Designing a minibinder for a cyanobacterial imine deaminase

The surface in question belongs to a reactive intermediate/imine deaminase from Cyanophyceae. It combines a loop rich in small residues and proline, an alanine-rich helical stretch, and a strand bearing an arginine. An 88-residue minibinder covers it, mainly with its second and fifth helices.

Target sequence: MARQVIRTEKAPAPVGPYNQAIVATGKMVFVAGQIAIDPVLGDVVHTTDITKQTEQVMTNLEAILTQAGATFNDVVKTSVFLSDMQDFAAMNAVYARYFSTDSAPARACVQVSRLPKDVLVEIECIAVIS

Starting binder sequence: GYEELAKRILERMEGASYEEKAQKLASKFLFYFEGHRDPALFEFAAGLSNEELEALGEYMAEYFRRKGVPAEGEFILEAVRRYWELNR

Predicted starting complex, target first:
Amino acid sequence: MARQVIRTEKAPAPVGPYNQAIVATGKMVFVAGQIAIDPVLGDVVHTTDITKQTEQVMTNLEAILTQAGATFNDVVKTSVFLSDMQDFAAMNAVYARYFSTDSAPARACVQVSRLPKDVLVEIECIAVIS
Amino acid sequence: GYEELAKRILERMEGASYEEKAQKLASKFLFYFEGHRDPALFEFAAGLSNEELEALGEYMAEYFRRKGVPAEGEFILEAVRRYWELNR
């Protein structure tokens, strides 16, 4: 069963690397929210650099997805939590490198009052594999 | 051209540099179209002409192109164009 991207003109068109909805059938992989902890150092890195923190988060997500037998192409949903929405464009620039616009997952992005260890960004995702 | 016009408009914002201001303003335009209305964006953009918005859009997009992320620049241009269409 192929992963199906849903597009409708009856809802706002995306302005970003996400789609309105994804339909998928298979085994669900629920990936815990990742923050910018370097697994070798065991602590948060790049504490004031949203770009480098997002890069670390995406690296952490990739490692977990790979262990589960998935890639970013299998991701159907992401949730992005920012400490400051003014970091959105910088976060989005990094995020967009991992997903093609044609097949990008559904996404929600929100600003929150505080994140674990006072990081700038946290991302969780759901993938579906055969 | 658009650079001087954009910089004049960006002087209205707080920030250490035009680059920082461009990044922050780009975030406001993109976040608006992720479904999050921002009253500060409306206040900032109120009274700007289409020419002024286009100059801002090109300035912000060029910043990201120079950073090697042209796709972000294209999202920003689209967001600014849609903002004008919805608020003209």

All structures here are computed, and every effect on binding comes from a calculation rather than an experiment. Mutations are always in the binder. Each mutant is built on the best design so far, called the working design, and its mutations are kept only if it improves on that design.

We begin with p.Phe33Ile + p.Ala79Gly. Phe33, in helix 2, rests against target Val15, which Ala79, in helix 5, only grazes. If tested, this mutant should come out behind the starting design. It has no reliably modelled position on the target. A smaller side chain at 33 may cover Val15 less well, and glycine may loosen helix 5, but the two effects cannot be separated.

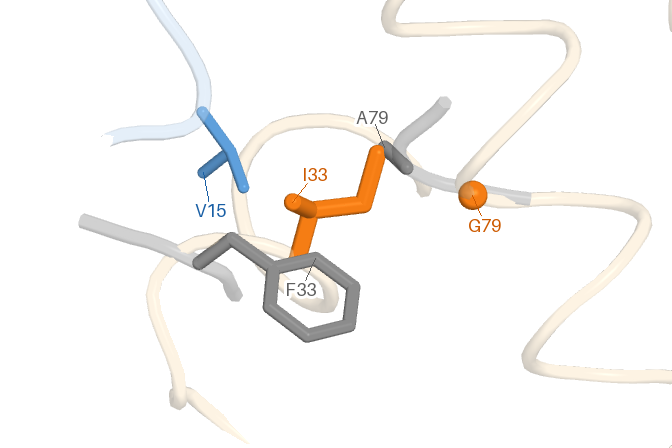
The p.Phe33Ile + p.Ala79Gly sites beside target Val15, with old side chains in gray, new ones in orange and target residues in blue. Here and below, any dashes link polar atoms that lie close in one sampled model; the text follows the consensus of the predictions, so the two can differ.

In p.Glu34Lys + p.Glu78Phe, two acidic residues change. Glu34, in helix 2, forms a salt bridge with target Arg107 and lies against target Tyr18 and Phe88; Glu78, in helix 5, touches target Val15. Of the working design and this mutant, the better predicted binder is the working design. No dependable complex emerges, plausibly because lysine puts a positive charge next to the arginine.

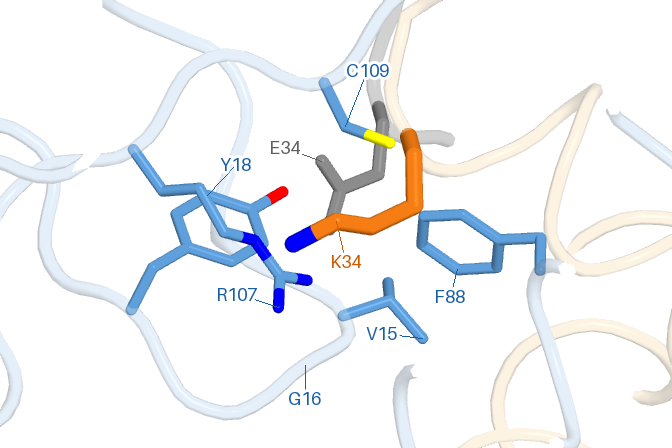
The p.Glu34Lys mutation, overlaid on the earlier design's pose, near target Tyr18, Phe88 and Arg107.

Consider p.Ser27Tyr + p.Glu34Tyr + p.Val69Met. Ser27, in helix 2, hydrogen-bonds to the target backbone at Gln86, Phe88 and Ala89. Glu34 supplies the salt bridge, and the loop residue Val69 touches target Ala93. With these mutations in place, predicted binding is weaker than for the working design. The binder's placement is uncertain. Tyrosine probably cannot fit where serine sits so close to the backbone, and at 34 it offers no negative charge.

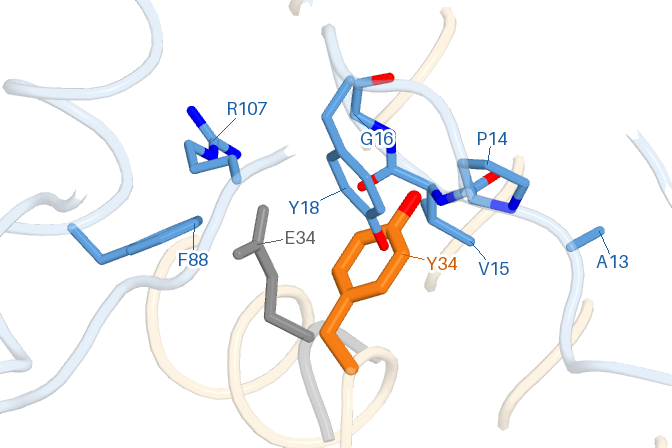
The p.Glu34Tyr mutation, overlaid on the earlier design's pose, with target Val15, Tyr18, Phe88 and Arg107.

Next comes p.Phe31Leu + p.Ala71Gln. Phe31, in helix 2, contacts target Met85, Phe88, Cys109 and Val110, while Ala71, in helix 5, has no consistent partner. In a test, this mutant should finish far ahead of the working design. Leu31 keeps only the Met85 and Phe88 contacts, Gln71 hydrogen-bonds to target Thr101, and binder Lys28 leaves target Met85. Leucine may fit more comfortably despite touching less, or the new hydrogen bond may matter more. Both mutations enter the working design.

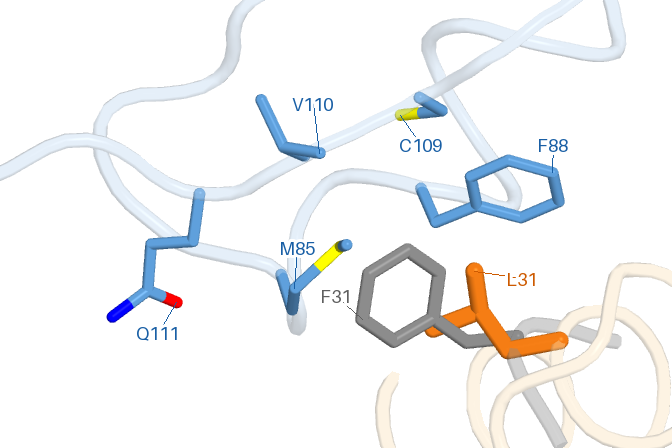
The p.Phe31Leu site among target Met85, Phe88, Cys109 and Val110.

The mutant p.Ser27Asn + p.Leu30Phe + p.Glu72Phe alters the backbone-bonding serine and two other contacts. Leu30, in helix 2, lies on target Phe88 and Ala89. Glu72, in helix 5, hydrogen-bonds to target Asn92 and touches target Ala93. Between the two designs, the working design is the better predicted binder by far. The mutant cannot be placed with confidence; all three side chains grow, which may crowd the target's helical stretch.

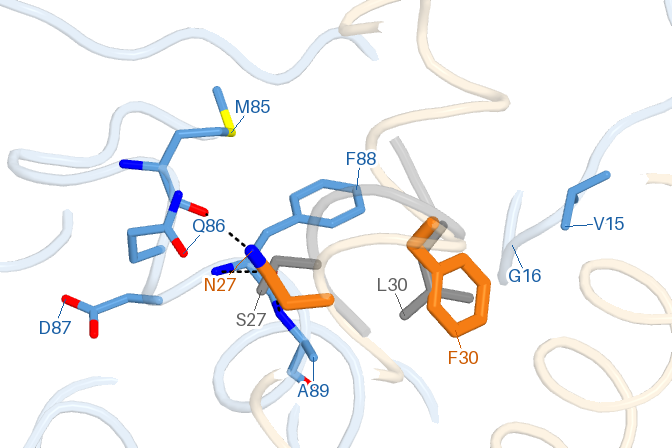
The p.Ser27Asn + p.Leu30Phe sites with target Gln86, Phe88 and Ala89.

The single mutation p.Glu72Leu replaces the hydrogen-bonding partner of target Asn92. With leucine there, modelled binding is weaker than for the working design. Leu72 still touches Asn92 but loses the hydrogen bond and the contact with target Ala93. Binder Phe75 picks up target Val15, while binder Leu30, Glu78 and Arg82 lose links to target Ala89, Val15 and Ala13, respectively. The glutamate therefore seems to help seat the wider interface.

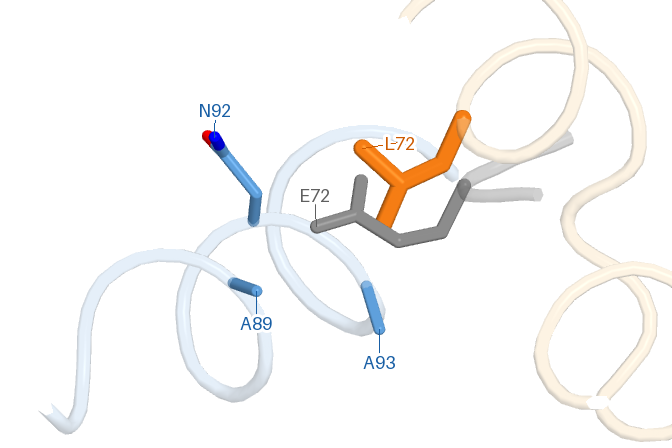
The p.Glu72Leu site facing target Ala89, Asn92 and Ala93.

Now take p.Phe33Asp. In the working design, Phe33 covers target Val15, and its backbone hydrogen-bonds to target Tyr18. If tested, the mutant should trail the working design. Asp33 still reaches Val15, but the hydrogen bond is gone. A short, charged side chain is probably a poor neighbour for nonpolar valine.

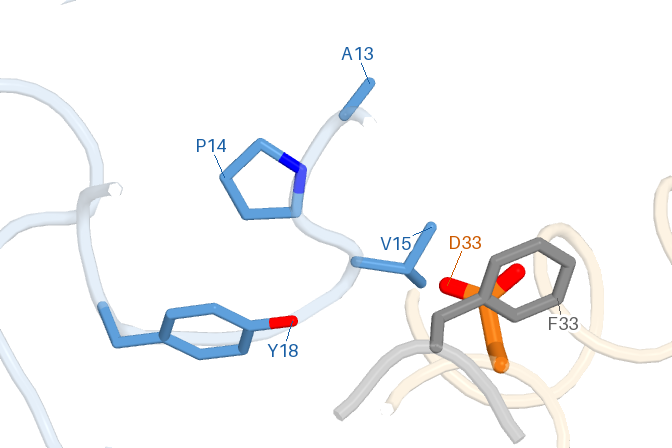
The p.Phe33Asp site near target Pro14, Val15 and Tyr18.

All of p.Lys24Leu + p.Phe33Met + p.Glu34Ile falls in helix 2, where the old residues meet target Gln86, Val15 and Arg107, respectively. Of this mutant and the working design, the calculation strongly prefers the working design. No trustworthy arrangement is found. Isoleucine cannot form the salt bridge and, being branched near the backbone, may suit the helix less well, though the other mutations could share the blame.

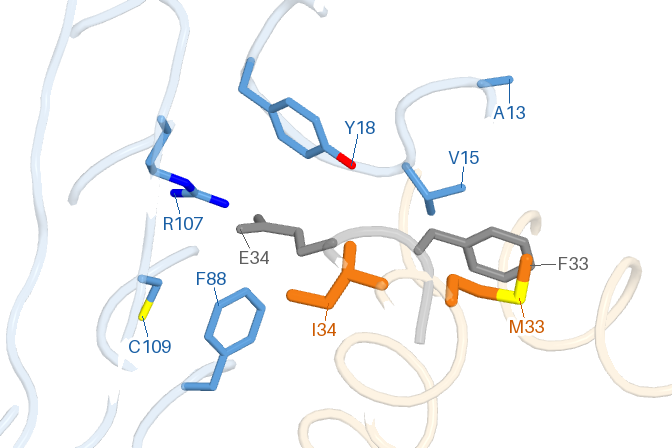
The p.Phe33Met + p.Glu34Ile sites with target Val15, Tyr18, Phe88 and Arg107.

In p.Glu78Tyr, a ring replaces the glutamate lying against target Val15. With this mutation, binding is expected to be weaker than for the working design. Tyr78 keeps that contact, but binder Arg82, one turn along, loses both Val15 and its hydrogen bond to the backbone of target Ala13. The ring may displace its neighbour.

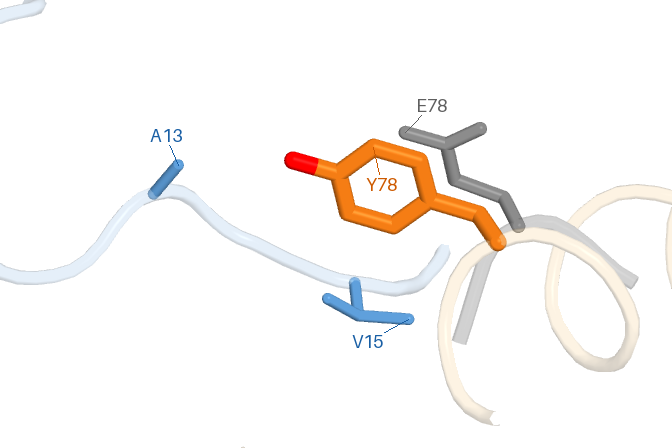
The p.Glu78Tyr site beside target Ala13 and Val15.

The mutant p.Leu53Phe + p.Val69Tyr + p.Phe75Asp spans three regions. Leu53, in helix 4, makes no lasting target contact; Val69 touches target Ala93; and Phe75, in helix 5, lies on target Gly16 and Pro17. If tested, it should come out ahead of the working design. Tyr69 reaches across target Ala93, Val94 and Arg97, Phe53 still has no regular partner, and Asp75 merely brushes the target loop. Tyrosine's broader coverage is the likeliest explanation, although it is not isolated. All three mutations are carried forward.

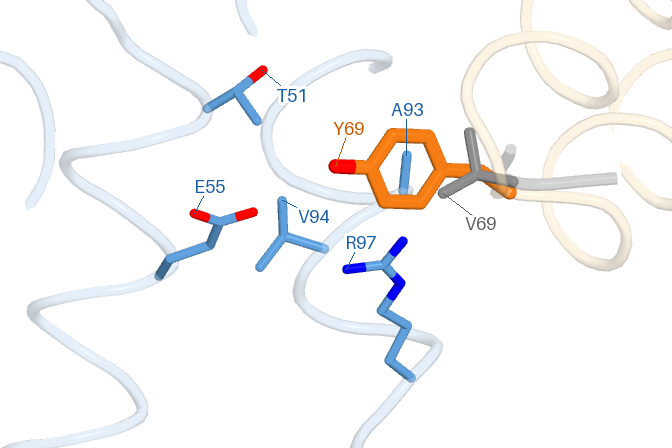
The p.Val69Tyr site with target Glu55, Ala93, Val94 and Arg97.

In p.Ser27Leu + p.His36Leu + p.Lys67Tyr, the serine changes together with a loop histidine that touches target Met85 and hydrogen-bonds to the backbone of target Cys109. Lys67, in helix 4, has no stable contact. Of the two designs, the working design is predicted to bind far better. The mutant's position is unresolved, but neither leucine side chain can make hydrogen bonds, which probably removes anchors to the target backbone.

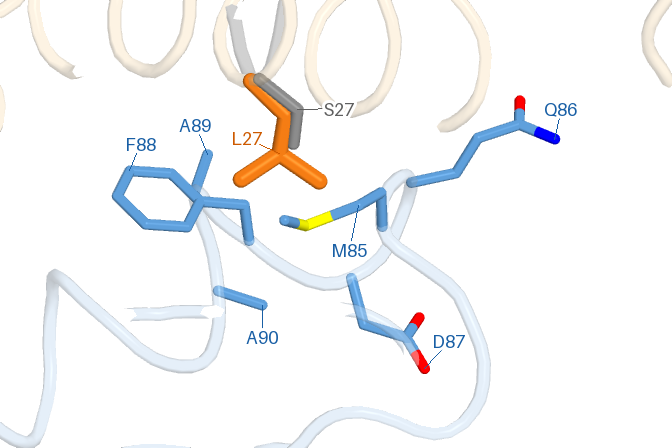
The p.Ser27Leu mutation, overlaid on the earlier design's pose, beside target Gln86, Phe88 and Ala89.

Next is p.Leu30Trp + p.Glu34Leu + p.Arg82Val. Leu30 and Glu34 both border target Phe88, Glu34 pairs with target Arg107, and Arg82, in helix 5, touches target Val15. With these mutations, computed binding is much weaker than for the working design. No convincing complex forms in the model. Tryptophan's bulk and the missing salt bridge are both reasonable suspects.

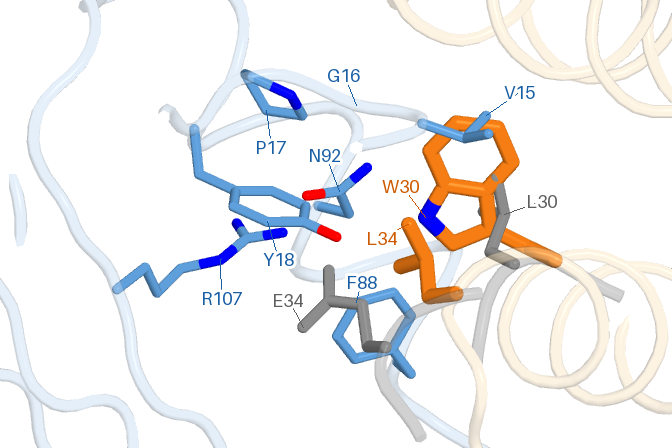
The p.Leu30Trp + p.Glu34Leu mutations, overlaid on the earlier design's pose, near target Tyr18, Phe88 and Arg107.

With p.Phe64Tyr + p.Glu72Leu, we turn to Phe64, in helix 4, which covers target Ala89, Ala90 and Ala93, and again to the partner of target Asn92. In a test, this mutant should fall far behind the working design. Its contacts cannot be read reliably. Leucine at 72 is unfavorable alone in an earlier background, and the added hydroxyl at 64 may lack a partner among the alanines.

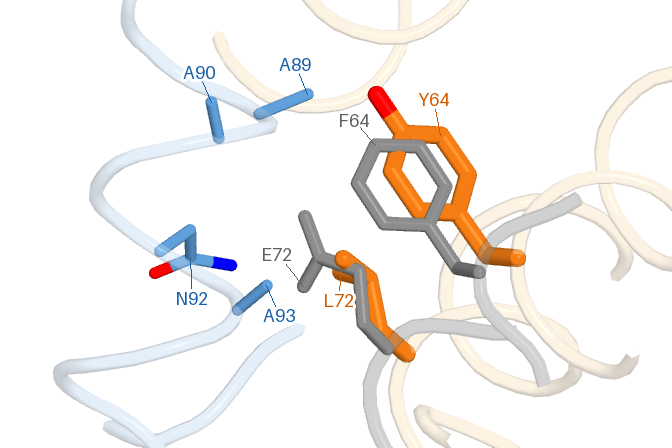
The p.Phe64Tyr + p.Glu72Leu sites facing target Ala89, Ala90, Asn92 and Ala93.

The mutant p.Leu30Met + p.Glu72Phe + p.Arg82Lys changes residues that meet target Phe88, Asn92 and Val15, respectively. The better predicted binder, by a wide margin, is the working design. The model gives the mutant no clear placement. Phenylalanine at 72 is the most drastic change and cannot hydrogen-bond to Asn92, but the two milder substitutions may also contribute.

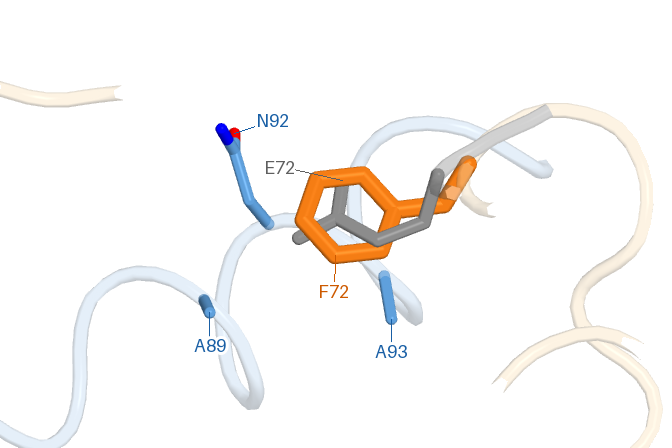
The p.Glu72Phe site near target Ala89, Asn92 and Ala93.

The mutation p.Asp75Phe acts where aspartate only skims target Val15, Gly16 and Pro17. With phenylalanine back in place, predicted binding is stronger than for the working design. The ring settles on Gly16 and Pro17, while binder Gln71 gains target Ala96 and binder Glu72 gains target Ala89. Glycine and proline likely offer a good platform for a flat, nonpolar ring. The mutation is kept, and it implies that the earlier triple mutant advances despite its aspartate.

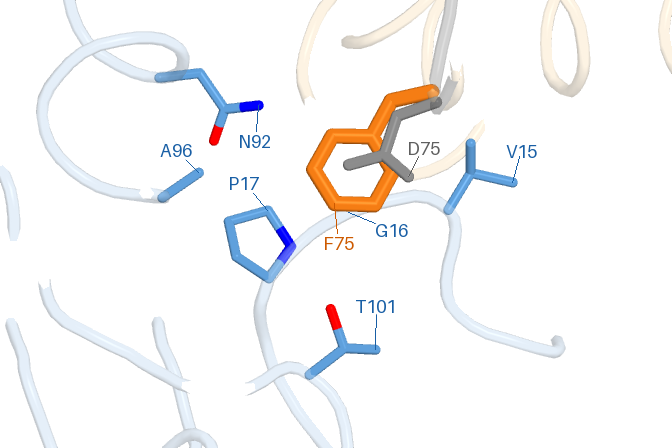
The p.Asp75Phe site with target Gly16, Pro17, Asn92 and Ala96.

In p.Phe75Tyr + p.Ala79Met, the ring on target Gly16 and Pro17 gains a hydroxyl, and the alanine grazing target Val15 becomes a longer residue. If tested, this mutant should come out far behind the working design. Tyr75 trades that packing for a hydrogen bond to the Val15 backbone, and Met79 finds no steady partner. Binder Gln23 gains a hydrogen bond to target Asp87, but binder Phe33 loses its bond to target Tyr18, and binder His36 loses target Met85 and Cys109. The binder seems to shift, at a cost the new bonds do not repay.

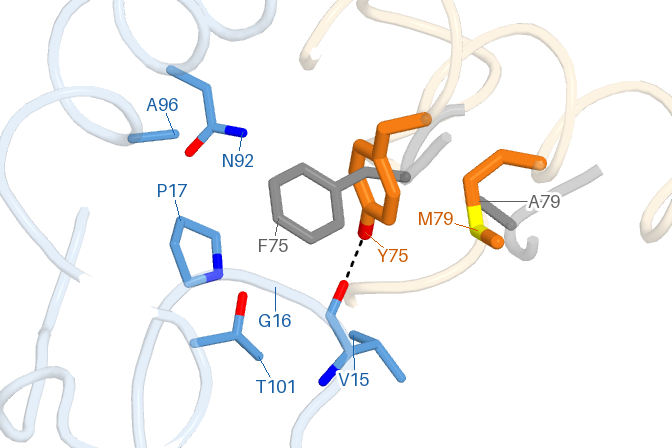
The p.Phe75Tyr + p.Ala79Met sites near target Val15, Gly16 and Pro17.

The best design overall carries p.Phe31Leu + p.Leu53Phe + p.Val69Tyr + p.Ala71Gln. Its interface is modelled with confidence, and it is predicted to bind far better than the starting design.

Final binder sequence: GYEELAKRILERMEGASYEEKAQKLASKFLLYFEGHRDPALFEFAAGLSNEEFEALGEYMAEYFRRKGYPQEGEFILEAVRRYWELNR

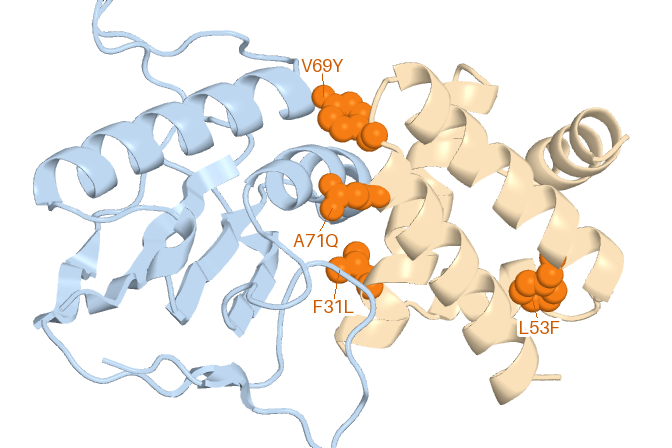
The whole final complex, with the target in pale blue, the binder in pale orange and side chains that differ from the start as orange spheres.

What does this target want from a binder? The predictions favor keeping a set of polar anchors: small Ser27 against the target backbone, acidic Glu34 opposite target Arg107, His36 at the backbone of target Cys109, and Glu72 at target Asn92. Only Glu72 is examined alone; the case for the others rests on their contacts and on combined mutations.

Around these anchors, the predictions favor nonpolar side chains of fitting size. Binder Leu30 and Leu31 meet target Phe88, Phe33 covers target Val15, Phe64 covers the target's helical alanines, and Phe75 lies on target Gly16 and Pro17. Binder Glu78 and Arg82 also flank Val15. Binder Gln71 reaches target Ala96, and Tyr69 spans target Ala93, Val94 and Arg97 while hydrogen-bonding to target Glu55.

The predictions disfavor aspartate at 33 or 75, hydrophobic replacements for the polar anchors, tyrosine at 78, and the combinations that add bulk at 27, 30 or 79.